Q: What surface of the target does the binder cover?

A: It covers strands and loops of a lipoyl-binding domain-containing protein from unclassified Bacteroidota, where methionines and prolines lie among charged residues. All structures and outcomes here are computed rather than measured, so real binding may differ.

Q: Here is the target: MKLDIKINERIATVEMIENTGKTFKIKVDDQIYEVDSKEVKDGVFSILNDNKSYLIDIISGSSNKNFEVVAWNKVFPVDIIDAEAKYLMSRGQGTTGDDENVISSPMPGKIVKIMVKKGDVLKAGDTVIVVSAMKMESEYKVKQDSTVQDILVSEGDTIEGHQPLVIVE

And here is the starting design, a helical 71-residue minibinder: SALSDADLRRILRRIRDRDGVVLSARLVRRLRAYLRFYGFRSAEEFLDLYDDLSDEDFAIFFGADALRRRR

Predicted complex (target, then binder):
């Protein structure tokens, strides 16, 4: 697979030459790299190249053509370059709450239906939103009696894992 | 109720062999979570669904760069 990607202001051509499951051979422009990769936490990779270890966090953006890569306490925006991607300047989503007041999906998907409106009073177990992931649908419910504070998405939207969808009180 | 490691490896092998896609460790973990979340009991259950997966659903879940394998 061969891609043009933008890293900051630099454009690089990347090609996966070989993948054995634990070692990878990748061509970046005219340079070939052999790396070992191990995921040590959700989305965090330990990469070994030429006896040097790199700790990398990869965060998907709001489109399938942009990402944020975190290394050495720096954030590198990475964009896939094609005709459509030229105008896709969107970046990842903002900071989310991580408590029971934030309704989210654990995986990427598409919003099928929103069952509530801002201001609705809900009982524990009431369905808030229906999301599909790879043809399977799931209903997301409030865990406690709640009031809908905000709805951050629309039906038909593509969403990322753990993206905030609905805020409840 | 989780699929065995052997079932998961069989799924990953089919994805690689049929579509030329090698999933990152993060995507493998995402797939395993998906399989557990929806209660898949065998590799064949998932592969039946996977064989008919739209390009859109594939890109949403696995990322767009996997789709460009075929270009």
């Amino acid at each position: 697979m061969k891609l043009d990607i933008k890293i900051n202001e630099r454009i690089a051509t990347v090609e996966m030459i070989e993948n054995t499951g634990k070692t990878f051979k990748i061509k970046v422009d005219d340079q070939i790299y052999e790396v070992d990769s191990k995921e040590v936490k959700d989305g965090v990779f330990s990469i070994l190249n030429d006896n040097k270890s790199y700790l990398i966090d990869i965060i998907s953006g709001s489109s399938n053509k942009n990402f944020e890569v975190v290394a050495w306490n720096k954030v590198f925006p990475v964009d896939i370059i094609d005709a459509e991607a030229k105008y896709l300047m969107s970046r990842g989503q903002g900071t989310t709450g991580d408590d029971e007041n934030v309704i989210s999906s654990p995986m990427p998907g598409k919003i099928v239906k929103i069952m509530v409106k801002k201001g609705d009073v809900l009982k524990a177990g009431d369905t808030v939103i229906v999301v599909s992931a790879m043809k399977m649908e799931s209903e997301y419910k409030v865990k406690q009696d709640s009031t809908v504070q905000d709805i951050l998405v629309s039906e038909g939207d593509t969403i990322e894992g753990h993206q905030p969808l609905v805020i409840v009180e | 109720s989780a699929l065995s490691d052997a079932d998961l490896r069989r799924i990953l092998r089919r994805i690689r062999d049929r579509d030329g896609v090698v999933l990152s460790a993060r995507l493998v973990r995402r797939l395993r979570a998906y399989l557990r979340f929806y209660g898949f009991r065998s590799a064949e259950e998932f592969l039946d669904l996977y064989d008919d997966l739209s390009d859109e659903d594939f890109a949403i879940f696995f990322g767009a760069d996997a789709l460009r394998r075929r270009r």

Each step edits the working design, the best binder so far. What does tryptophan in place of Leu49, in helix 3, do?

A: It is predicted to bind far worse, so leucine stays. Leu49 rests against the target's Met134, Lys135 and Met136, whereas the variant cannot be placed reliably. The double ring may be too bulky here.

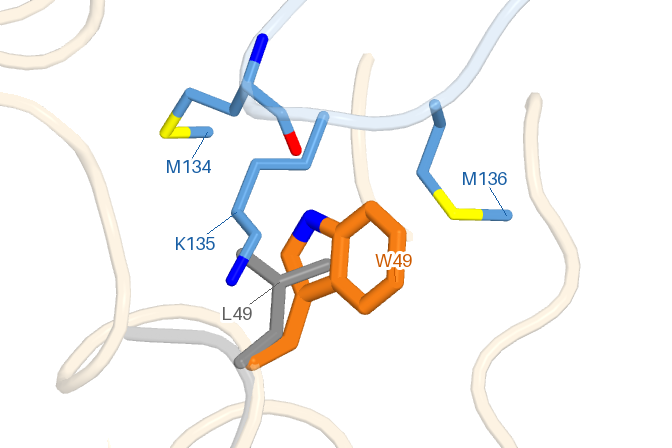
Tryptophan (orange) in place of Leu49 (gray), overlaid on the earlier pose, with target Met134, Lys135 and Met136 (blue). Dashes in these pictures mark polar contacts in a single prediction; the discussion ignores those that don't recur across predictions.

Q: And methionine in place of Tyr38, in helix 2?

A: A weaker binder is expected, and tyrosine remains. Tyr38 lies along target Met136, Glu137 and Ser138, hydrogen-bonding to Met136's backbone. Methionine reaches only Met136, and the binder shifts. A flat ring probably covers this strand better than a flexible chain.

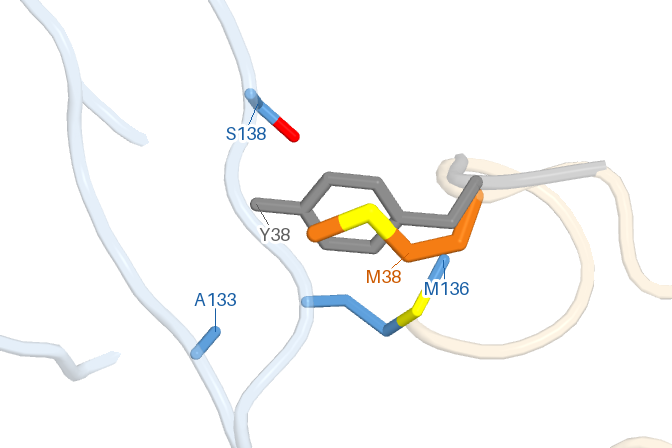
Methionine in place of Tyr38, with target Ala133, Met136 and Ser138.

Q: What about tryptophan in place of Tyr34, threonine in place of Phe62 and leucine in place of Arg68?

A: Together they are predicted to be very harmful and are dropped. In helix 2, Tyr34 touches target Met107, Ala133, Met134 and Met136, with hydrogen bonds to the backbone. Phe62, in helix 4, meets Met134, while Arg68, in helix 5, has no lasting contact. The variant's placement is uncertain, and no single edit can be blamed.

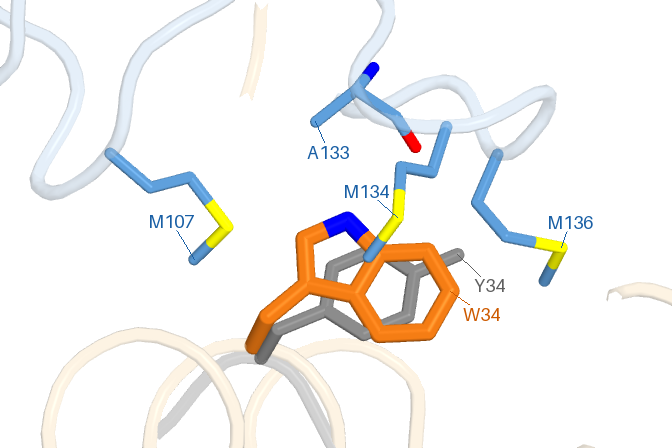
Tryptophan in place of Tyr34, overlaid on the earlier pose, with target Met107, Ala133, Met134 and Met136.

Q: How does tyrosine in place of Arg30, in helix 2, fare?

A: It is predicted to bind better and becomes the working design. Arginine touches only target Pro108; tyrosine adds Pro106, Met107 and Gly161, hydrogen-bonding to the glycine's backbone. The binder shifts and sheds some contacts, including its Tyr34 bond to target Ala133. Aromatic rings pack well against proline, which may explain the gain.

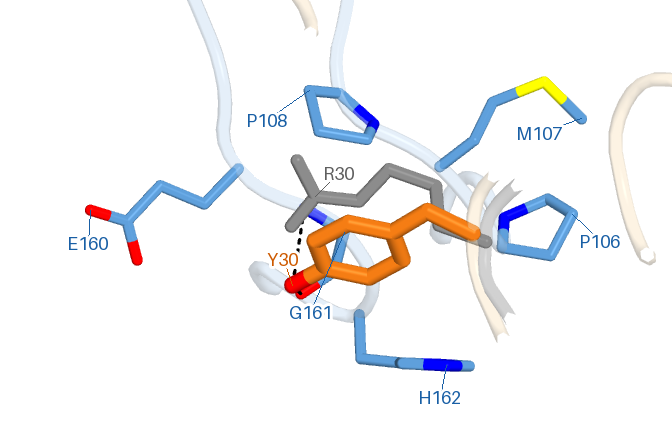
Tyrosine in place of Arg30, with target Pro106, Met107, Pro108 and Gly161.

Q: And isoleucine in place of Leu23, in a loop?

A: Predicted binding is about the same, so leucine stays. Neither side chain steadily touches the target. The pose moves, with binder Arg29 gaining a salt bridge to target Glu68 and binder Tyr30 leaving target Pro106.

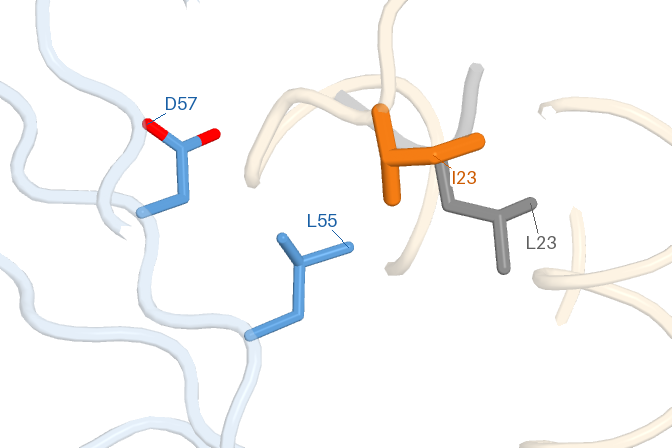
Isoleucine in place of Leu23, with target Leu55 and Asp57.

Q: What comes of phenylalanine in place of Leu53, in the loop after helix 3?

A: The variant is predicted to bind more weakly and is set aside. Both residues contact target Met134 and Lys135, but binder Tyr38 loses its backbone hydrogen bond to target Met136. The larger ring may disturb the surrounding fit.

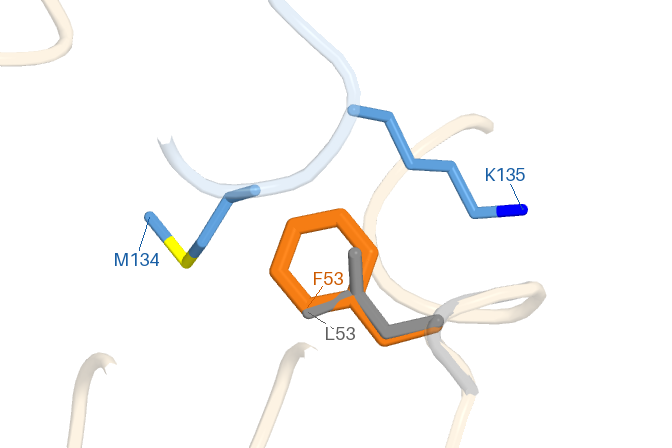
Phenylalanine in place of Leu53, with target Met134 and Lys135.

Q: And leucine in place of Phe61, in helix 4?

A: This is expected to be a much weaker binder, so phenylalanine is retained. Its ring spans target Met107, Pro108 and Met134, and leucine misses Met107. Despite new contacts elsewhere, the smaller side chain probably leaves the space between these target loops underfilled.

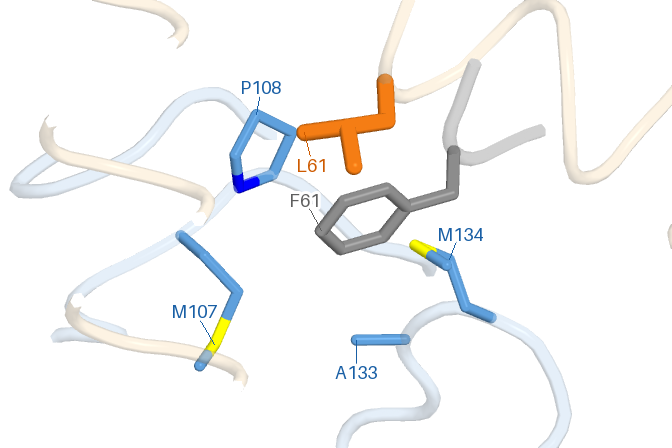
Leucine in place of Phe61, with target Met107, Pro108 and Met134.

Q: What does glutamate in place of Asp57, in the same helix, do?

A: The edit is predicted to be helpful and joins the working design. Aspartate only grazes target Met134 and Lys135, while glutamate lies against Lys135 and forms a salt bridge. Its extra carbon seems to bring the charge within reach, outweighing losses such as binder Tyr38's bond to target Met136.

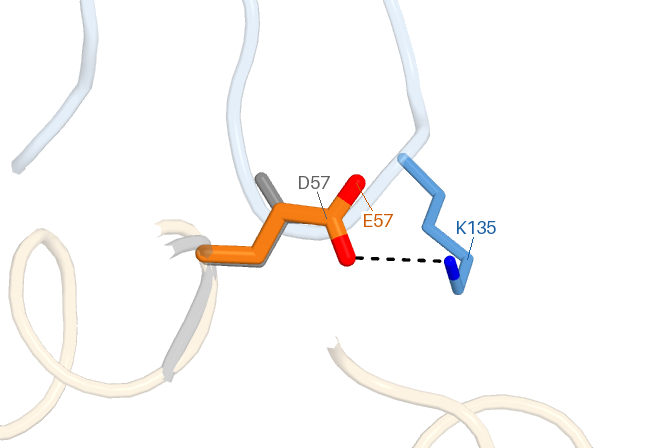
Glutamate in place of Asp57, with target Lys135.

Q: How about arginine in place of Tyr34?

A: Far weaker binding is predicted, and tyrosine stays. Tyr34 nestles among target Met107, Ala133, Met134 and Met136 and bonds to Met134's backbone. With arginine, no dependable arrangement emerges, plausibly because burying a charge among methionines is costly.

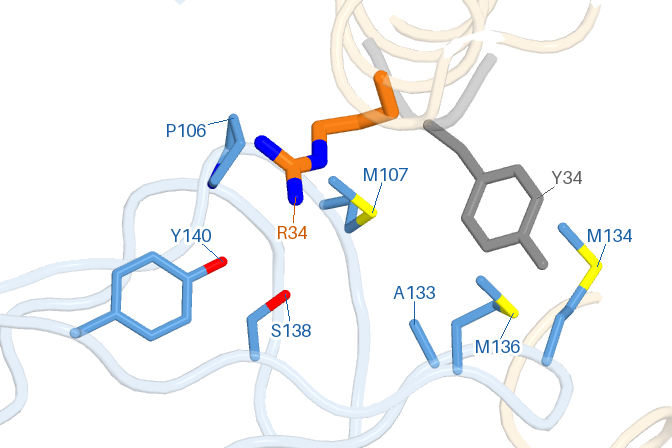
Arginine in place of Tyr34, overlaid on the earlier pose, with target Met107, Ala133, Met134 and Met136.

Q: And valine in place of Arg29, in helix 2?

A: It is predicted to be harmless but no gain, and is not adopted. In the working design, arginine hydrogen-bonds to the backbone of target Ser60 and touches Gly61. Valine meets target Ile59 instead, apparently an even trade of polar for hydrophobic contact.

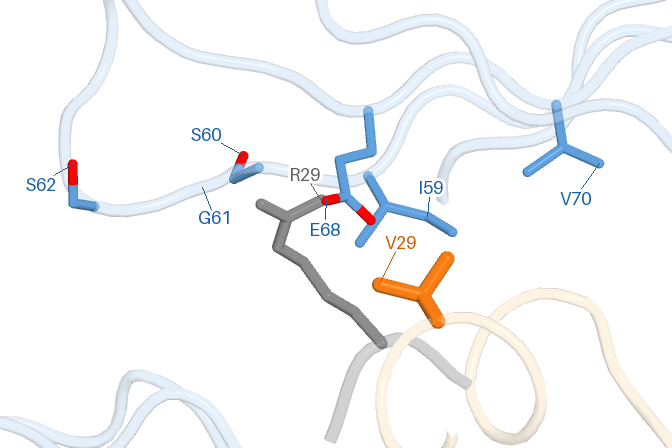
Valine in place of Arg29, with target Ile59, Ser60 and Gly61.

Q: What about a step with arginine in place of Val22, threonine in place of Ala33 and phenylalanine in place of Tyr38?

A: The combination is predicted to bind more tightly and becomes the working design. Arg22, in a loop, brushes target Asp42, where valine had no steady contact. Thr33, in helix 2, touches target Pro106 as alanine did. Phe38 gives up tyrosine's hydrogen bond to target Ser138 but keeps the strand packing and adds Met107. In helix 1, binder Arg9, Arg16 and Asp17 now engage target Val70, Asp42 and Lys41, respectively. The credit cannot be assigned to one edit.

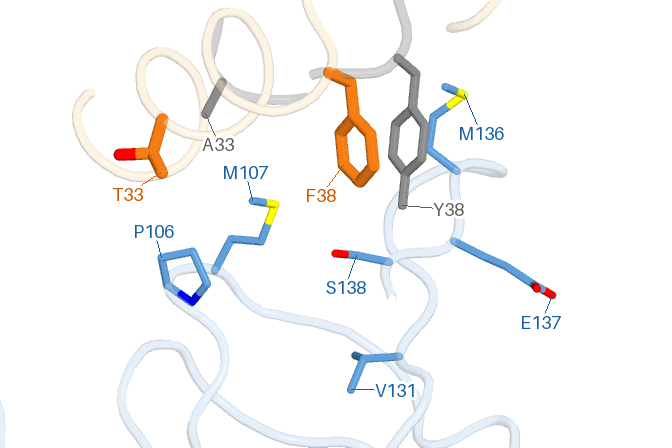
Phenylalanine in place of Tyr38 and threonine in place of Ala33, with target Pro106, Met107, Met136 and Ser138.

Q: And glutamate in place of Arg9, tyrosine in place of Phe38 and arginine in place of Glu57?

A: This set is predicted to bind worse, and none is kept. Glu9 loses target Val70, Tyr38 hydrogen-bonds to target Ser138, and the pose shifts. Arg57 bonds to target Met134's backbone but puts a positive charge beside Lys135, ending the salt bridge. Repulsion may contribute, though this step does not isolate it.

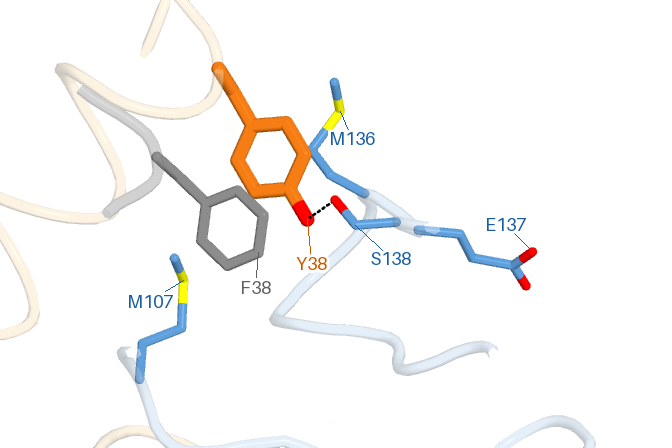
Tyrosine in place of Phe38, with target Met107, Met136, Glu137 and Ser138.

Q: What happens with glutamate in place of Arg13, in helix 1?

A: It is predicted to be harmful, so arginine remains. Arg13 only skims target Asp57, and glutamate holds no contact. The binder's Arg16 and Asp17 also lose their links to target Asp42 and Lys41. A negative charge near the target's aspartate may nudge the helix aside.

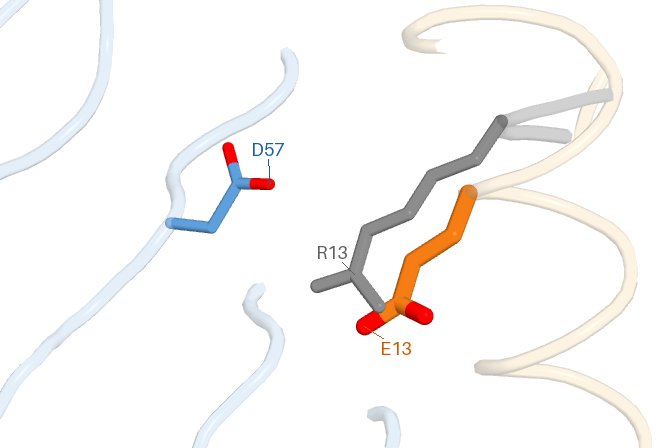
Glutamate in place of Arg13, with target Asp57.

Q: And tyrosine in place of Leu49?

A: That is expected to be a weaker binder and is dropped. Tyrosine keeps target Lys135 and Met136 but loses Met134, and binder Glu57 loses its salt bridge. As with tryptophan, an aromatic ring seems to fit poorly here.

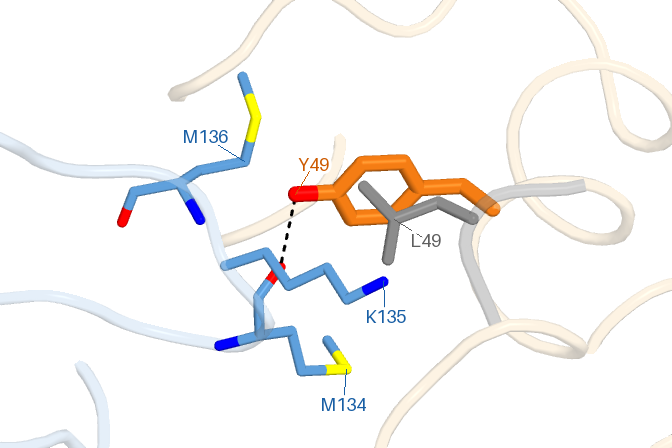
Tyrosine in place of Leu49, with target Met134, Lys135 and Met136.

Q: How does tyrosine in place of Leu53 fare?

A: It is predicted to bind worse, so leucine stays. Tyrosine retains target Met134 and Lys135 and adds a hydrogen bond to Met134's backbone, but binder Leu49 loses that methionine. Together with the phenylalanine result, this suggests that rings crowd the site.

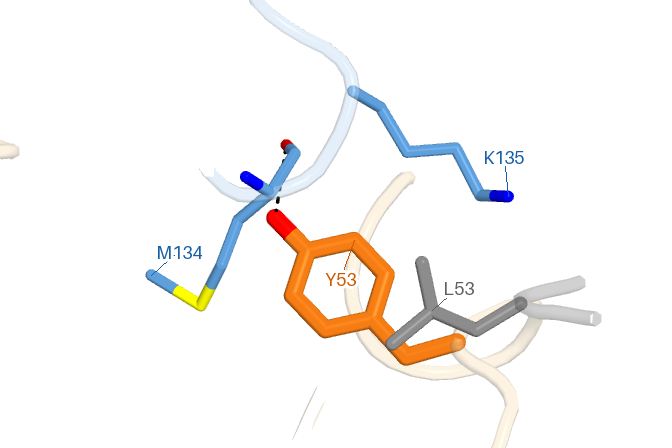
Tyrosine in place of Leu53, with target Met134 and Lys135.

Q: What about asparagine in place of Asp17, in helix 1?

A: Little change in binding is expected, and the working design stands. Neutral asparagine loses the salt bridge to target Lys41, and binder Arg16 lets go of target Asp42. Those links probably contribute little.

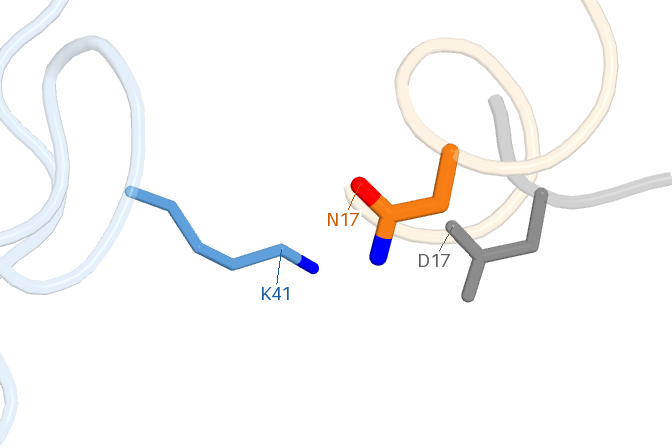
Asparagine in place of Asp17, with target Lys41.

Q: And histidine in place of Arg22?

A: The edit is predicted to be neutral and is not carried forward. Arginine's glancing contact with target Asp42 disappears, as do the links from binder Arg16 and Asp17, again suggesting that this edge matters little.

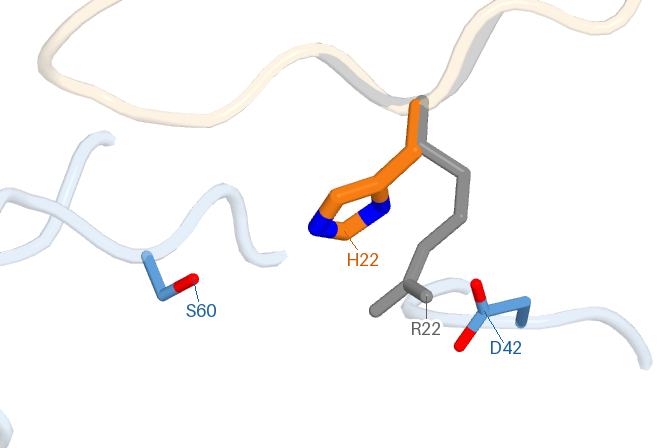
Histidine in place of Arg22, with target Asp42 and Ser60.

Q: Where does that leave the working design?

A: It is the best overall, and its sequence is: SALSDADLRRILRRIRDRDGVRLSARLVRYLRTYLRFFGFRSAEEFLDLYDDLSDEEFAIFFGADALRRRR

It carries arginine in place of Val22, tyrosine in place of Arg30, threonine in place of Ala33, phenylalanine in place of Tyr38 and glutamate in place of Asp57. It is predicted to bind far better than the starting design, with a confidently modelled interface.

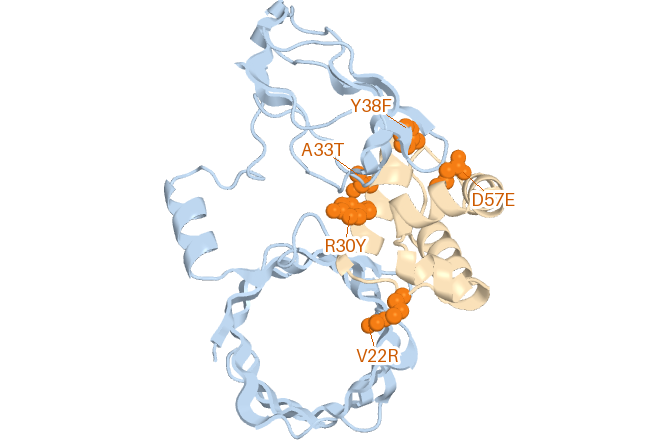
The whole complex, with the target pale blue, the binder pale orange and side chains that differ from the start as orange spheres.

Q: What does this target want from a binder?

A: The predictions favor close hydrophobic packing over the target's Pro106 to Pro108 and Met134 to Met136. On the binder, that means aromatic rings at Tyr30, Tyr34, Phe38 and Phe61, with the tyrosines also hydrogen-bonding to target backbone. They favor leucine at binder positions 49 and 53, and glutamate at 57, long enough to reach target Lys135.

They disfavor rings at binder positions 49 and 53, arginine at 34, methionine at 38, leucine at 61 and glutamate at 13. Peripheral positions 17, 22, 23 and 29 appear more forgiving. Around the target's methionines, shape seems to count for more than an extra hydrogen bond.